Engineer: The target is an MmcQ/YjbR family DNA-binding protein from Sodalis, and the binder is a minibinder.

Target sequence: MKVGEVMFAMTHTVDGRPAVSLKSSAEMAEALRSAFNAAVPGERLDKAHWSTLFLDGDIPDSQFYQLVDASWQWAVAGLPEATRQTLNI

Starting binder sequence: SSGLSEEELERERREVERLIRRIERLIRKAERLLKEVKSEETKRMVEDSIRELREILEMIKNMPPYEVAIARLLYAVARPHGLYVRIVVEVERQ

The predicted pose of the binder on its target:
Amino acid sequence: MKVGEVMFAMTHTVDGRPAVSLKSSAEMAEALRSAFNAAVPGERLDKAHWSTLFLDGDIPDSQFYQLVDASWQWAVAGLPEATRQTLNI
Amino acid sequence: SSGLSEEELERERREVERLIRRIERLIRKAERLLKEVKSEETKRMVEDSIRELREILEMIKNMPPYEVAIARLLYAVARPHGLYVRIVVEVERQ
């Protein structure tokens, strides 16, 4: 985990499979793991907020795009209001 | 991947090459912006995003040539990192 950073997504390989770990609310992380076999708790990361998504698994592409956007929106929600307005988010 | 015509395989190869070039442009833009960053906090944010862009690029380059679907998913992660860099640098300038 990167201390003090606004990191929302990390790309890596797990057991030879391409994967992306996304940061989200704890509620979203649990929902992902309940809905998809390809979504697992992020190893070596805050498991309550990080989920590892296997790109060759059962997550439809359209859902993956939505999940990346949701992770992005969740990550920027912690920025000051003036900053979010400047980012147009 | 079995069943793709030779023409379809070439189209997919060209698409992956196009995605690689787009990510390379994102990295170059971010590296130029990094030179203008003054605060250590913004510097770390930009450097983290550049590192992620480079990891994505390396993964796409080392994929089998016919994995265009996965390359598109990886590019979908690359774009927000590029946007993030431009936005945080612009916020610092204000």

The structures are computed, and so are the binding effects, which come from a model scoring predicted interfaces; none of it is measured.

Engineer: The starting sequence is the best design so far. Take Ile70 to Tyr, in the binder's helix 3. Is this variant predicted to strengthen or weaken binding to the target?

Analyst: Predicted to weaken it, by a large margin. In the starting design, Ile70 sits against the target's Pro18 and Leu55, an apolar pair that suits an aliphatic side chain. With Tyr70 the model no longer settles on a binding pose it trusts, so any new contacts can't be read. A likely reason is size: the tyrosine ring is much bulkier than isoleucine. The starting design stays the best.

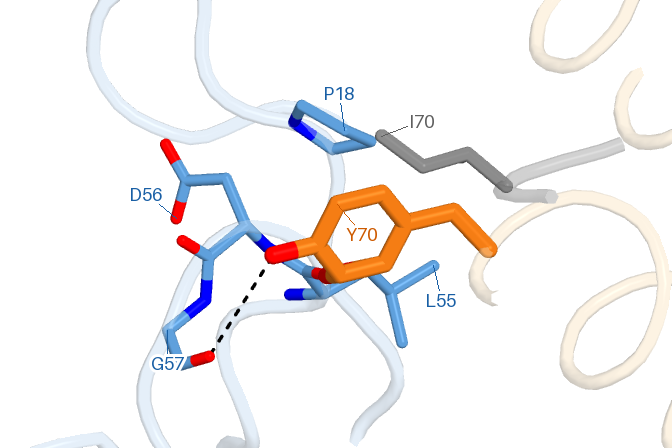
Close-up of the binder's Ile70 (gray) changed to Tyr (orange), with the target's Pro18, Leu55, Asp56 and Gly57 in blue. Only one of the repeated predictions is pictured each time, with dashes for its possible hydrogen bonds; the description keeps to bonds found in a majority of the models.

Engineer: Next, three mutations together: Glu52 to Met in helix 2, and Leu73 to Ile and Leu83 to Asn in helix 3. Would this combination be considered an affinity-maturing change?

Analyst: No, it is predicted to erode affinity, and heavily. Glu52 lies along the target's Met7 and Met10, and its side chain hydrogen-bonds to the backbone of the target's Thr11. Leu73 fills a site lined by the target's Leu55, Asp61, Phe64 and Tyr65, while Leu83 rests on the target's Trp72. The variant's pose is too uncertain to show what replaces these contacts. Methionine can't make glutamate's hydrogen bond, and asparagine is a polar substitute beside a tryptophan, so either could contribute, but the three aren't separated. None is carried forward.

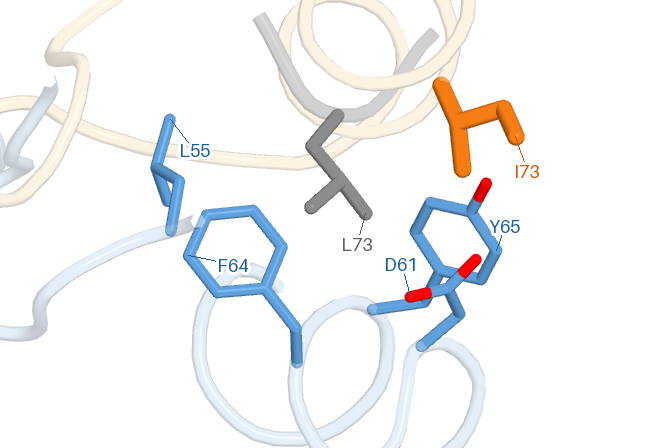
Close-up of Leu73 to Ile, the variant laid onto the earlier design's pose, with the target's Leu55, Asp61, Phe64 and Tyr65.

Engineer: Now His81 to Asn, in helix 3. True or false: relative to the best design so far, this mutation would favor binding to the target.

Analyst: False; predicted binding is about unchanged. His81 only grazes the target's Met7, Phe8 and Ala9, and Asn81 makes no lasting contact with the target at all. Meanwhile the binder's Val77 picks up a contact with the target's Thr11. With so little resting on His81 in this design, there is probably little to lose. The starting design remains the reference.

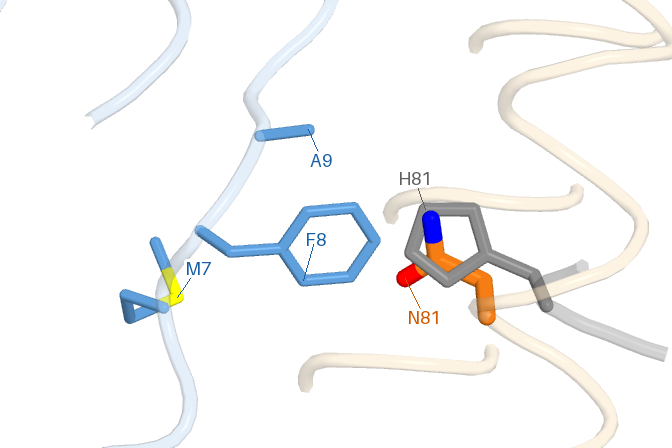
Close-up of the binder's His81 to Asn, with the target's Met7, Phe8 and Ala9.

Engineer: Ile56 to Asn, in helix 2. Is the variant predicted to strengthen or weaken binding?

Analyst: Predicted to weaken it greatly. Ile56 presses on the target's Thr11, in a strand. Once it becomes asparagine, the model loses confidence in how the two proteins fit together. The probable cause is polarity: an amide replaces a greasy side chain in the middle of the contact surface. The mutation is dropped.

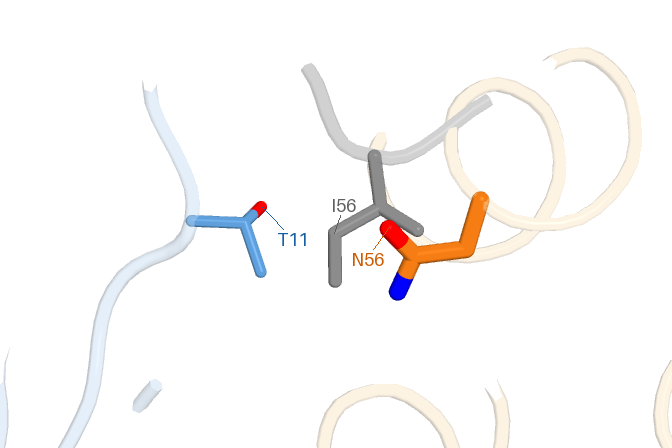
Close-up of the binder's Ile56 to Asn, with the target's Thr11.

Engineer: Another triple: Glu52 to Val and Met59 to Ala in helix 2, with Arg72 to Ile in helix 3. Does it count as affinity-maturing?

Analyst: No, affinity is predicted to fall sharply. Glu52 brings the contacts described earlier, including its hydrogen bond to the backbone of Thr11. Met59 covers the target's Thr11, His12 and Pro18, and Arg72 merely brushes the target's Tyr65. No dependable pose emerges for the variant. Valine can't replace the hydrogen bond, and alanine is far smaller than methionine, so both are plausible contributors, though the test can't divide the loss among the three. The best design so far is unchanged.

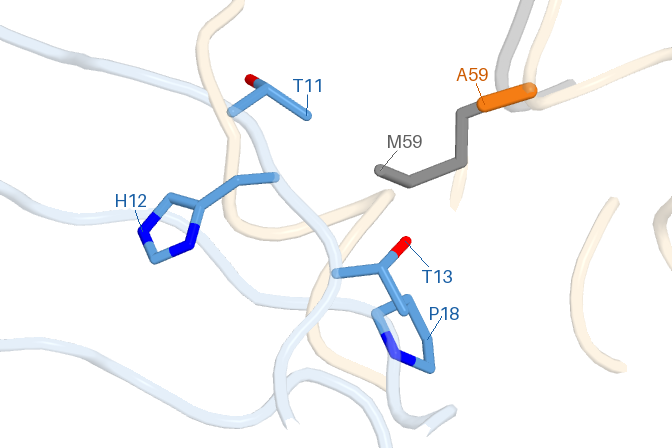
Close-up of the binder's Met59 to Ala, the variant laid onto the earlier design's pose, with the target's Thr11, His12, Thr13 and Pro18.

Engineer: Then Glu55 to Arg in helix 2, with Leu74 to Phe and Ala76 to Val in helix 3. True or false: the combination would favor binding over the best design so far.

Analyst: False; it is predicted to disfavor binding strongly. Glu55 has only a marginal contact with the target's Thr11. Leu74 lies against the target's Leu55, and Ala76 against the target's Tyr65. The variant's interface can't be modelled with confidence. Phenylalanine and valine are both larger than the residues they replace, so crowding is possible, but the glutamate also swaps its negative charge for a positive one. Which change matters stays open, and all three are set aside.

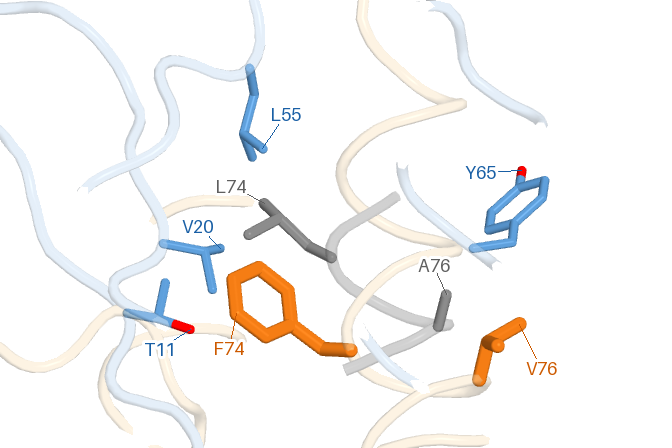
Close-up of the binder's Leu74 to Phe and Ala76 to Val, the variant laid onto the earlier design's pose, with the target's Thr11, Val20, Leu55 and Tyr65.

Engineer: Keep that helix 3 pair, Leu74 to Phe and Ala76 to Val, but combine it with Glu52 to Pro in helix 2. Is this variant predicted to strengthen or weaken binding?

Analyst: Predicted to weaken it, again by a lot. The same contacts with the target's Leu55 and Tyr65 are at stake, plus Glu52's contacts with Met7, Met10 and Thr11. Proline has no side-chain group to supply the lost hydrogen bond, and it generally disrupts the middle of a helix. That could be enough to explain the uncertain pose. The Phe74 and Val76 pair has now appeared in two losing combinations, yet never by itself, so it is under suspicion rather than convicted. Nothing is kept.

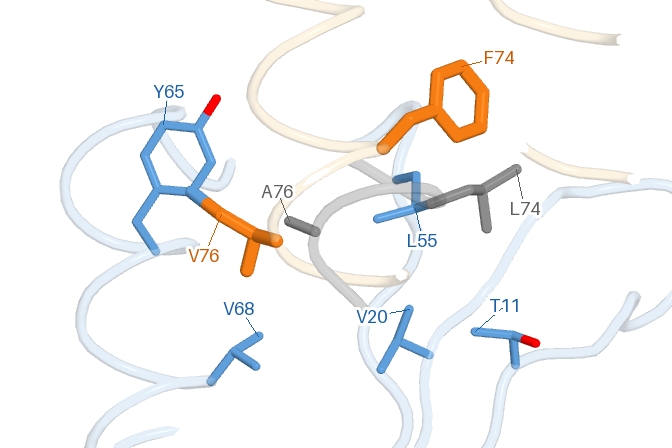
Close-up of the binder's Leu74 to Phe and Ala76 to Val, with the target's Thr11, Val20, Leu55, Tyr65 and Val68.

Engineer: Back to position 70, this time Ile70 to Thr. Would that be considered an affinity-maturing change?

Analyst: No, affinity is predicted to stay about flat. Ile70 touches the target's Pro18 and Leu55; Thr70 keeps only a glancing contact with Leu55. Losing that much contact without a clear penalty suggests the site tolerates a smaller, more polar side chain, whereas the much larger tyrosine fared badly. The design keeps Ile70.

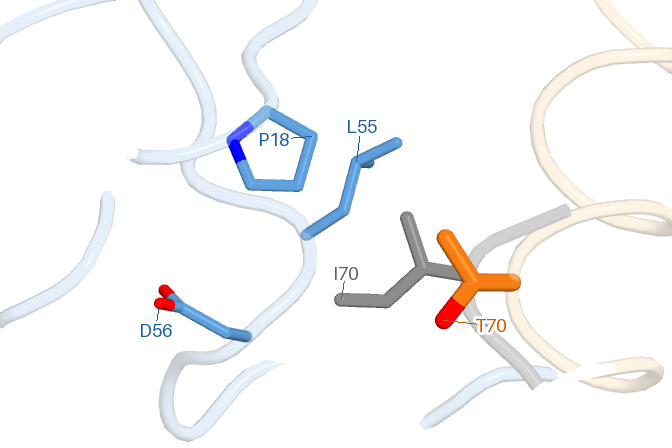
Close-up of the binder's Ile70 to Thr, with the target's Pro18, Leu55 and Asp56.

Engineer: Three more at once: Asp48 to Ala in helix 2, and Leu83 to Phe and Tyr84 to Arg in helix 3. True or false: they would favor binding to the target.

Analyst: False; a large loss is predicted. Asp48 just skims the target's Met7. Leu83 packs against the target's Trp72, and Tyr84 spans the target's Val6 and Trp72. The model finds no reliable arrangement for the variant. Putting a charged arginine where an aromatic ring met apolar residues is a reasonable suspect, but the bulkier Phe83 changed at the same time. The starting design still leads.

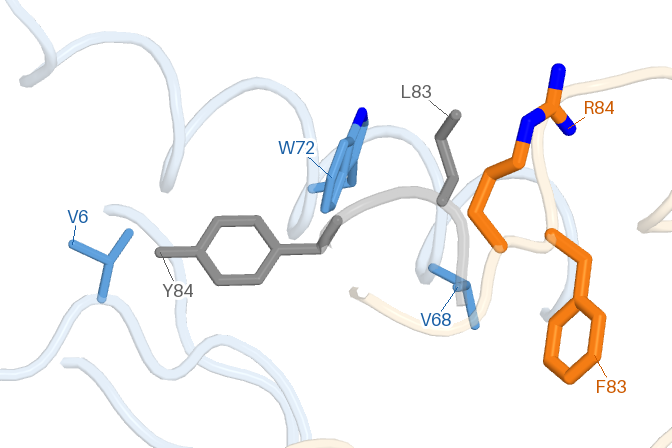
Close-up of the binder's Tyr84 to Arg and Leu83 to Phe, the variant laid onto the earlier design's pose, with the target's Val6, Val68 and Trp72.

Engineer: Tyr84 to His, alone. Is it predicted to strengthen or weaken binding?

Analyst: Predicted to weaken it severely. This is a cleaner test of Tyr84 and its contacts with the target's Val6 and Trp72. Histidine is aromatic too, but smaller and more polar, and the predicted pose becomes unreliable. An aromatic ring alone therefore doesn't seem to be enough here. Tyr84 stays.

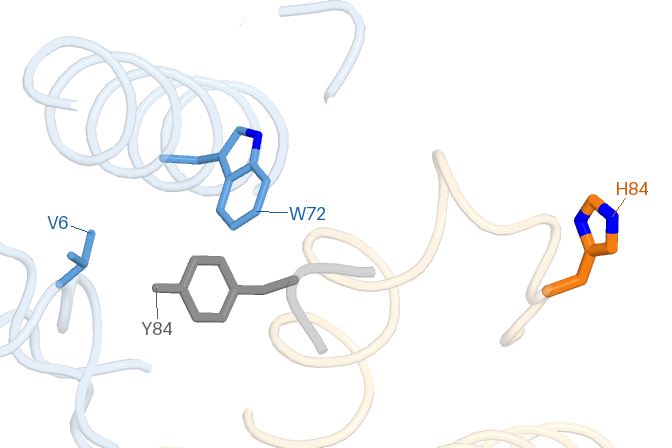
Close-up of the binder's Tyr84 to His, the variant laid onto the earlier design's pose, with the target's Val6 and Trp72.

Engineer: Ile56 to Gln, in helix 2. Affinity-maturing or not?

Analyst: Not; it is predicted to erode affinity badly. Glutamine is longer than asparagine but carries the same polar amide, and it also leaves the model without a credible pose against the target's Thr11. With both amides failing singly, polarity looks like the shared problem. Ile56 is retained.

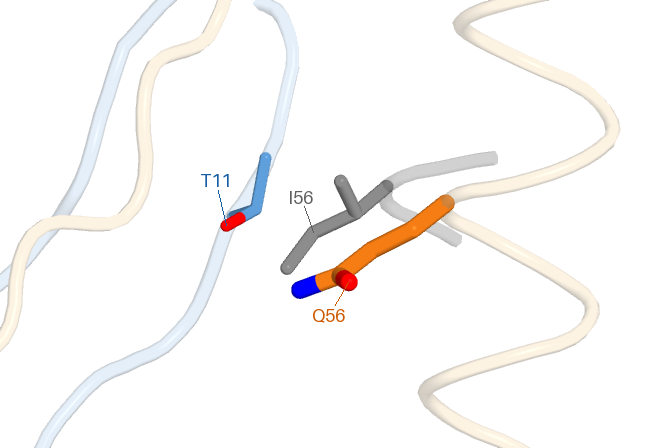
Close-up of the binder's Ile56 to Gln, the variant laid onto the earlier design's pose, with the target's Thr11.

Engineer: Arg86 to Ala, in helix 3. True or false: relative to the best design so far, it would favor binding.

Analyst: True; a plain improvement is predicted. Neither Arg86 nor Ala86 has a steady contact with the target, so the contacts don't explain the gain. The mutation is carried forward, and the best design so far now has Ala86.

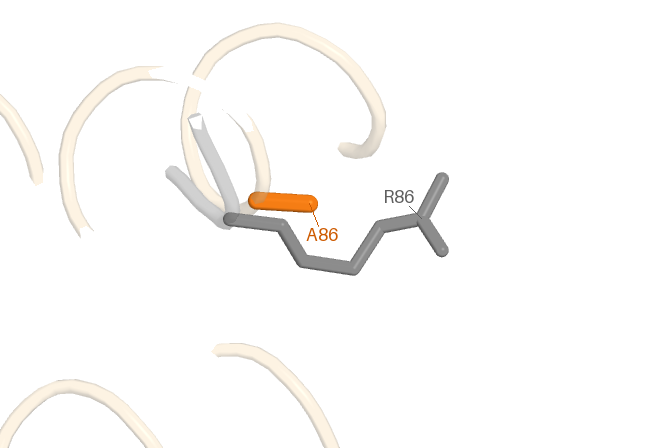
Close-up of the binder's Arg86 to Ala, with no target residue near enough to be drawn.

Engineer: On top of Ala86, try Lys29 to Leu in helix 1 with Pro80 to Ala and Ile87 to Val in helix 3. Is the variant predicted to strengthen or weaken binding?

Analyst: Predicted to weaken it, and the drop is large. Lys29 has no steady contact with the target. Pro80 nestles against the target's Phe8 and Trp72, and the binder's Ile87 meets the target's Trp72 and Leu87. Both helix 3 changes trim apolar bulk, which may cost contact, but the model's pose is too doubtful to show it, and the three effects are tangled. The Ala86 design stands.

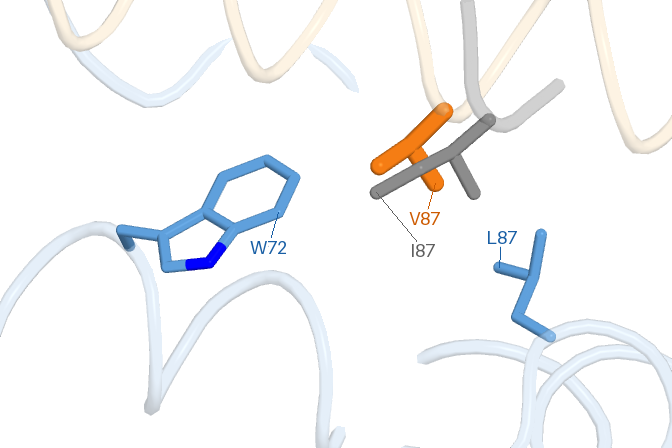
Close-up of the binder's Ile87 to Val, with the target's Trp72 and Leu87.

Engineer: Val91 to Ile, near the end of helix 3. Does this mature affinity?

Analyst: No, predicted affinity stays about level. Val91 touches the target's Thr83, while Ile91 makes a slight contact with the target's Leu79 instead. One modest contact appears to be traded for another. The mutation isn't adopted.

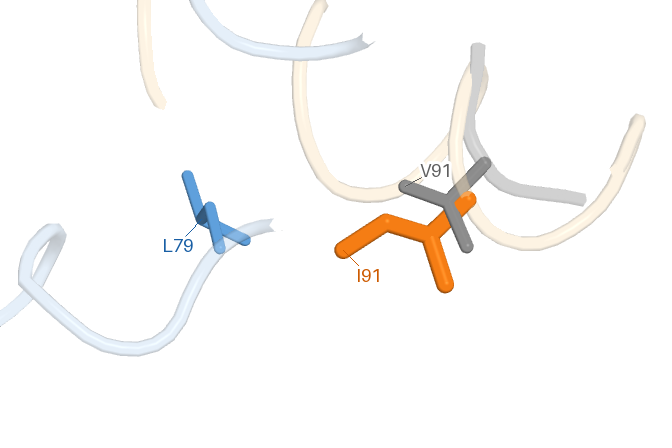
Close-up of the binder's Val91 to Ile, the old binder laid onto the new pose, with the target's Leu79.

Engineer: Pro80 to Ala by itself. True or false: it would favor binding to the target.

Analyst: False; it is predicted to disfavor binding strongly. This isolates one member of the earlier triple, and it is damaging without help from the others. Alanine offers less apolar surface than proline to the target's Phe8 and Trp72, which probably matters, though the variant's uncertain pose can't confirm it. Pro80 remains.

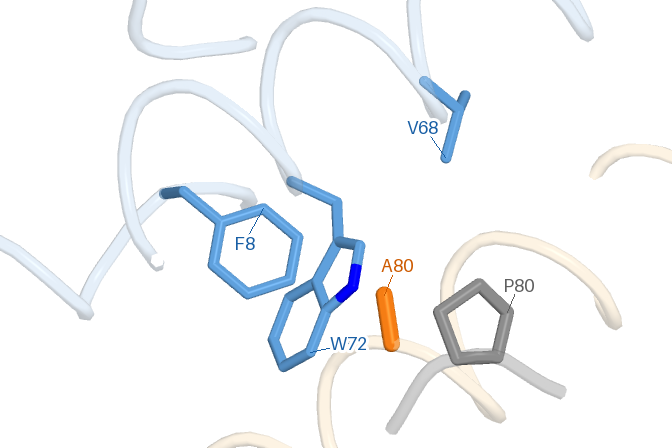
Close-up of the binder's Pro80 to Ala, with the target's Phe8, Val68 and Trp72.

Engineer: Three together: Met45 to Ile in helix 2, with Ala69 to Arg and Val91 to Ile in helix 3. Is this predicted to strengthen or weaken binding?

Analyst: Predicted to strengthen it, plainly. Ala69 had no steady contact with the target. Arg69 forms a salt bridge with the target's Asp61, and its side chain also hydrogen-bonds to the backbone of the target's Leu55. Ile45 keeps Met45's contact with the target's Val6, and Ile91 now packs on Leu79 rather than Thr83. The backbone of the binder's Pro80 also gains a hydrogen bond to the target's Trp72.

Val91 to Ile was flat alone on this same background, so it is unlikely to account for the gain by itself. Opposite charges make Arg69 an appealing explanation, but it wasn't separated from Ile45. All three are carried forward alongside Ala86.

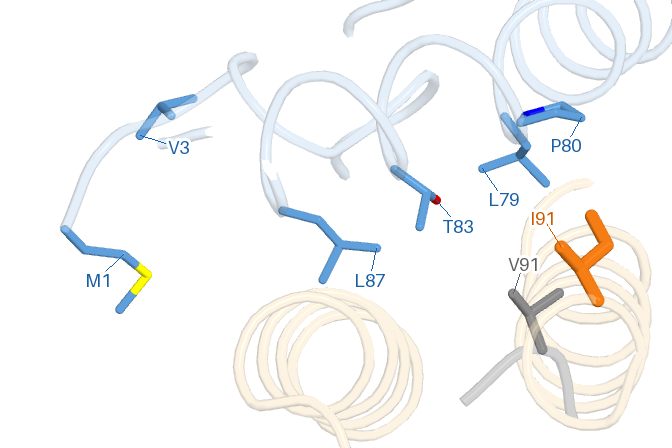
Close-up of the binder's Val91 to Ile, with the target's Met1, Val3, Leu79, Pro80, Thr83 and Leu87.

Engineer: From there, Val16 to Arg in helix 1, with Leu73 to Arg and Ile87 to Val in helix 3. Would this be affinity-maturing?

Analyst: No, it is predicted to erode affinity substantially. Val16 has no steady contact with the target. Leu73 occupies the site formed by the target's Leu55, Asp61, Phe64 and Tyr65, and the binder's Ile87 packs on the target's Trp72. Arginine brings charge into a largely apolar site, a likely liability even with Asp61 nearby, but the combination leaves blame unassigned and the pose unresolved. The best design so far doesn't change.

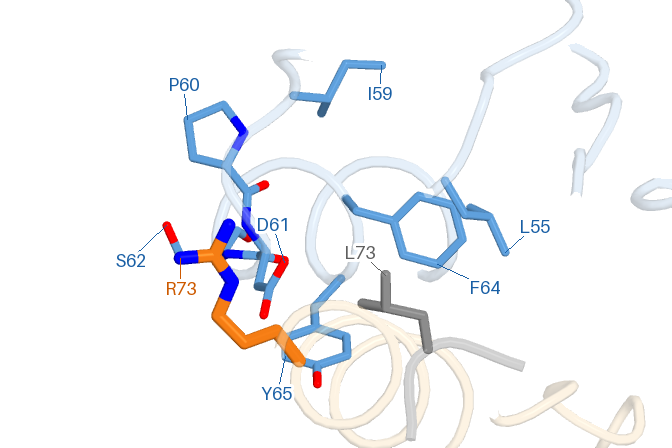
Close-up of the binder's Leu73 to Arg, the variant laid onto the earlier design's pose, with the target's Leu55, Ile59, Pro60, Asp61, Ser62, Phe64 and Tyr65.

Engineer: His81 to Met, in helix 3. True or false: it would favor binding over the best design so far.

Analyst: False; binding is predicted to be about the same. In this design His81 packs on the target's Phe8, and its side chain hydrogen-bonds to the backbone of the target's Ala9. Met81 gives up that bond and packs on the target's Met7 and Ala9. Around it, the binder's Tyr84 shifts from Phe8 to Trp72, Met59 loses Thr11, and Pro80 loses its backbone hydrogen bond to Trp72. The gains and losses seem to offset each other. His81 stays.

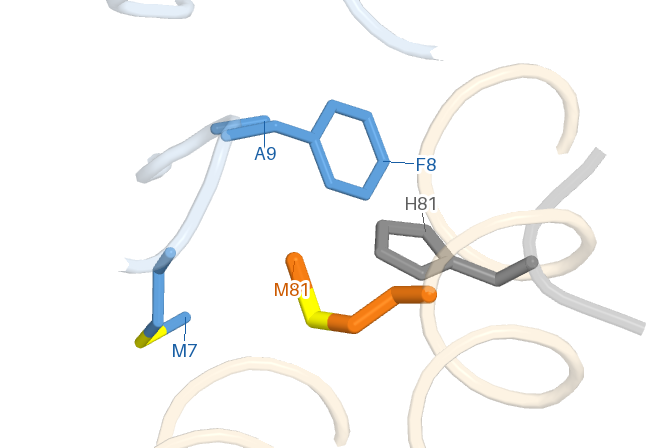
Close-up of the binder's His81 to Met, with the target's Met7, Phe8 and Ala9.

Engineer: Which design finishes as the best?

Analyst: The one combining Arg86 to Ala, Met45 to Ile, Ala69 to Arg and Val91 to Ile. It is predicted to bind far better than the starting design, through a confidently modelled interface.

Final binder sequence: SSGLSEEELERERREVERLIRRIERLIRKAERLLKEVKSEETKRIVEDSIRELREILEMIKNMPPYEVRIARLLYAVARPHGLYVAIVVEIERQ

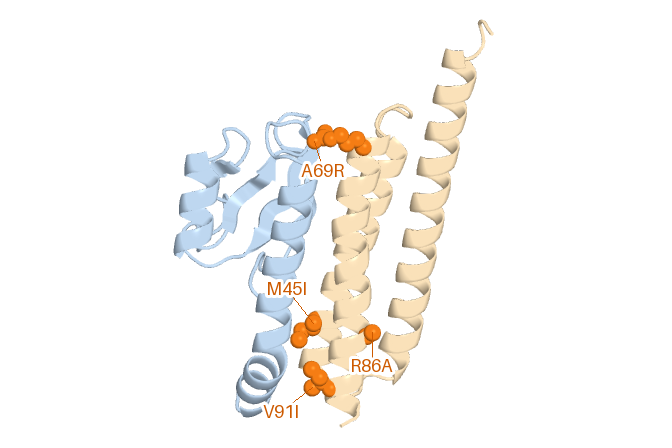
The whole final complex, with the target in pale blue, the binder in pale orange, and the side chains that differ from the start as orange spheres.

Engineer: So what does this target want from a binder?

Analyst: The predictions favor an apolar face on helices 2 and 3, with a few well-placed polar contacts. The clearest evidence comes from single mutations. Position 56 wants an aliphatic side chain against Thr11, since both amides fail. Position 80 wants proline beside Phe8 and Trp72, and position 84 wants tyrosine rather than histidine. Position 70 accepts isoleucine or threonine, but not tyrosine.

Other positions carry more doubt. Leu73, Leu74, Ala76, Leu83, Met59 and Ile87 all touch the target, and every combination altering them loses, but none was changed alone. Keeping them is the cautious choice. The same goes for Glu52: Met, Val and Pro all appear in losing combinations, and none can replace its side-chain hydrogen bond to Thr11.

For gains, an arginine at 69, facing Asp61, is promising, with the credit still shared with Ile45. Alanine at 86 is favored over arginine for reasons the contacts don't reveal. Positions 81 and 91 look forgiving. What to avoid is polar or charged replacements in the apolar face, oversized side chains at 70, and trimming Pro80.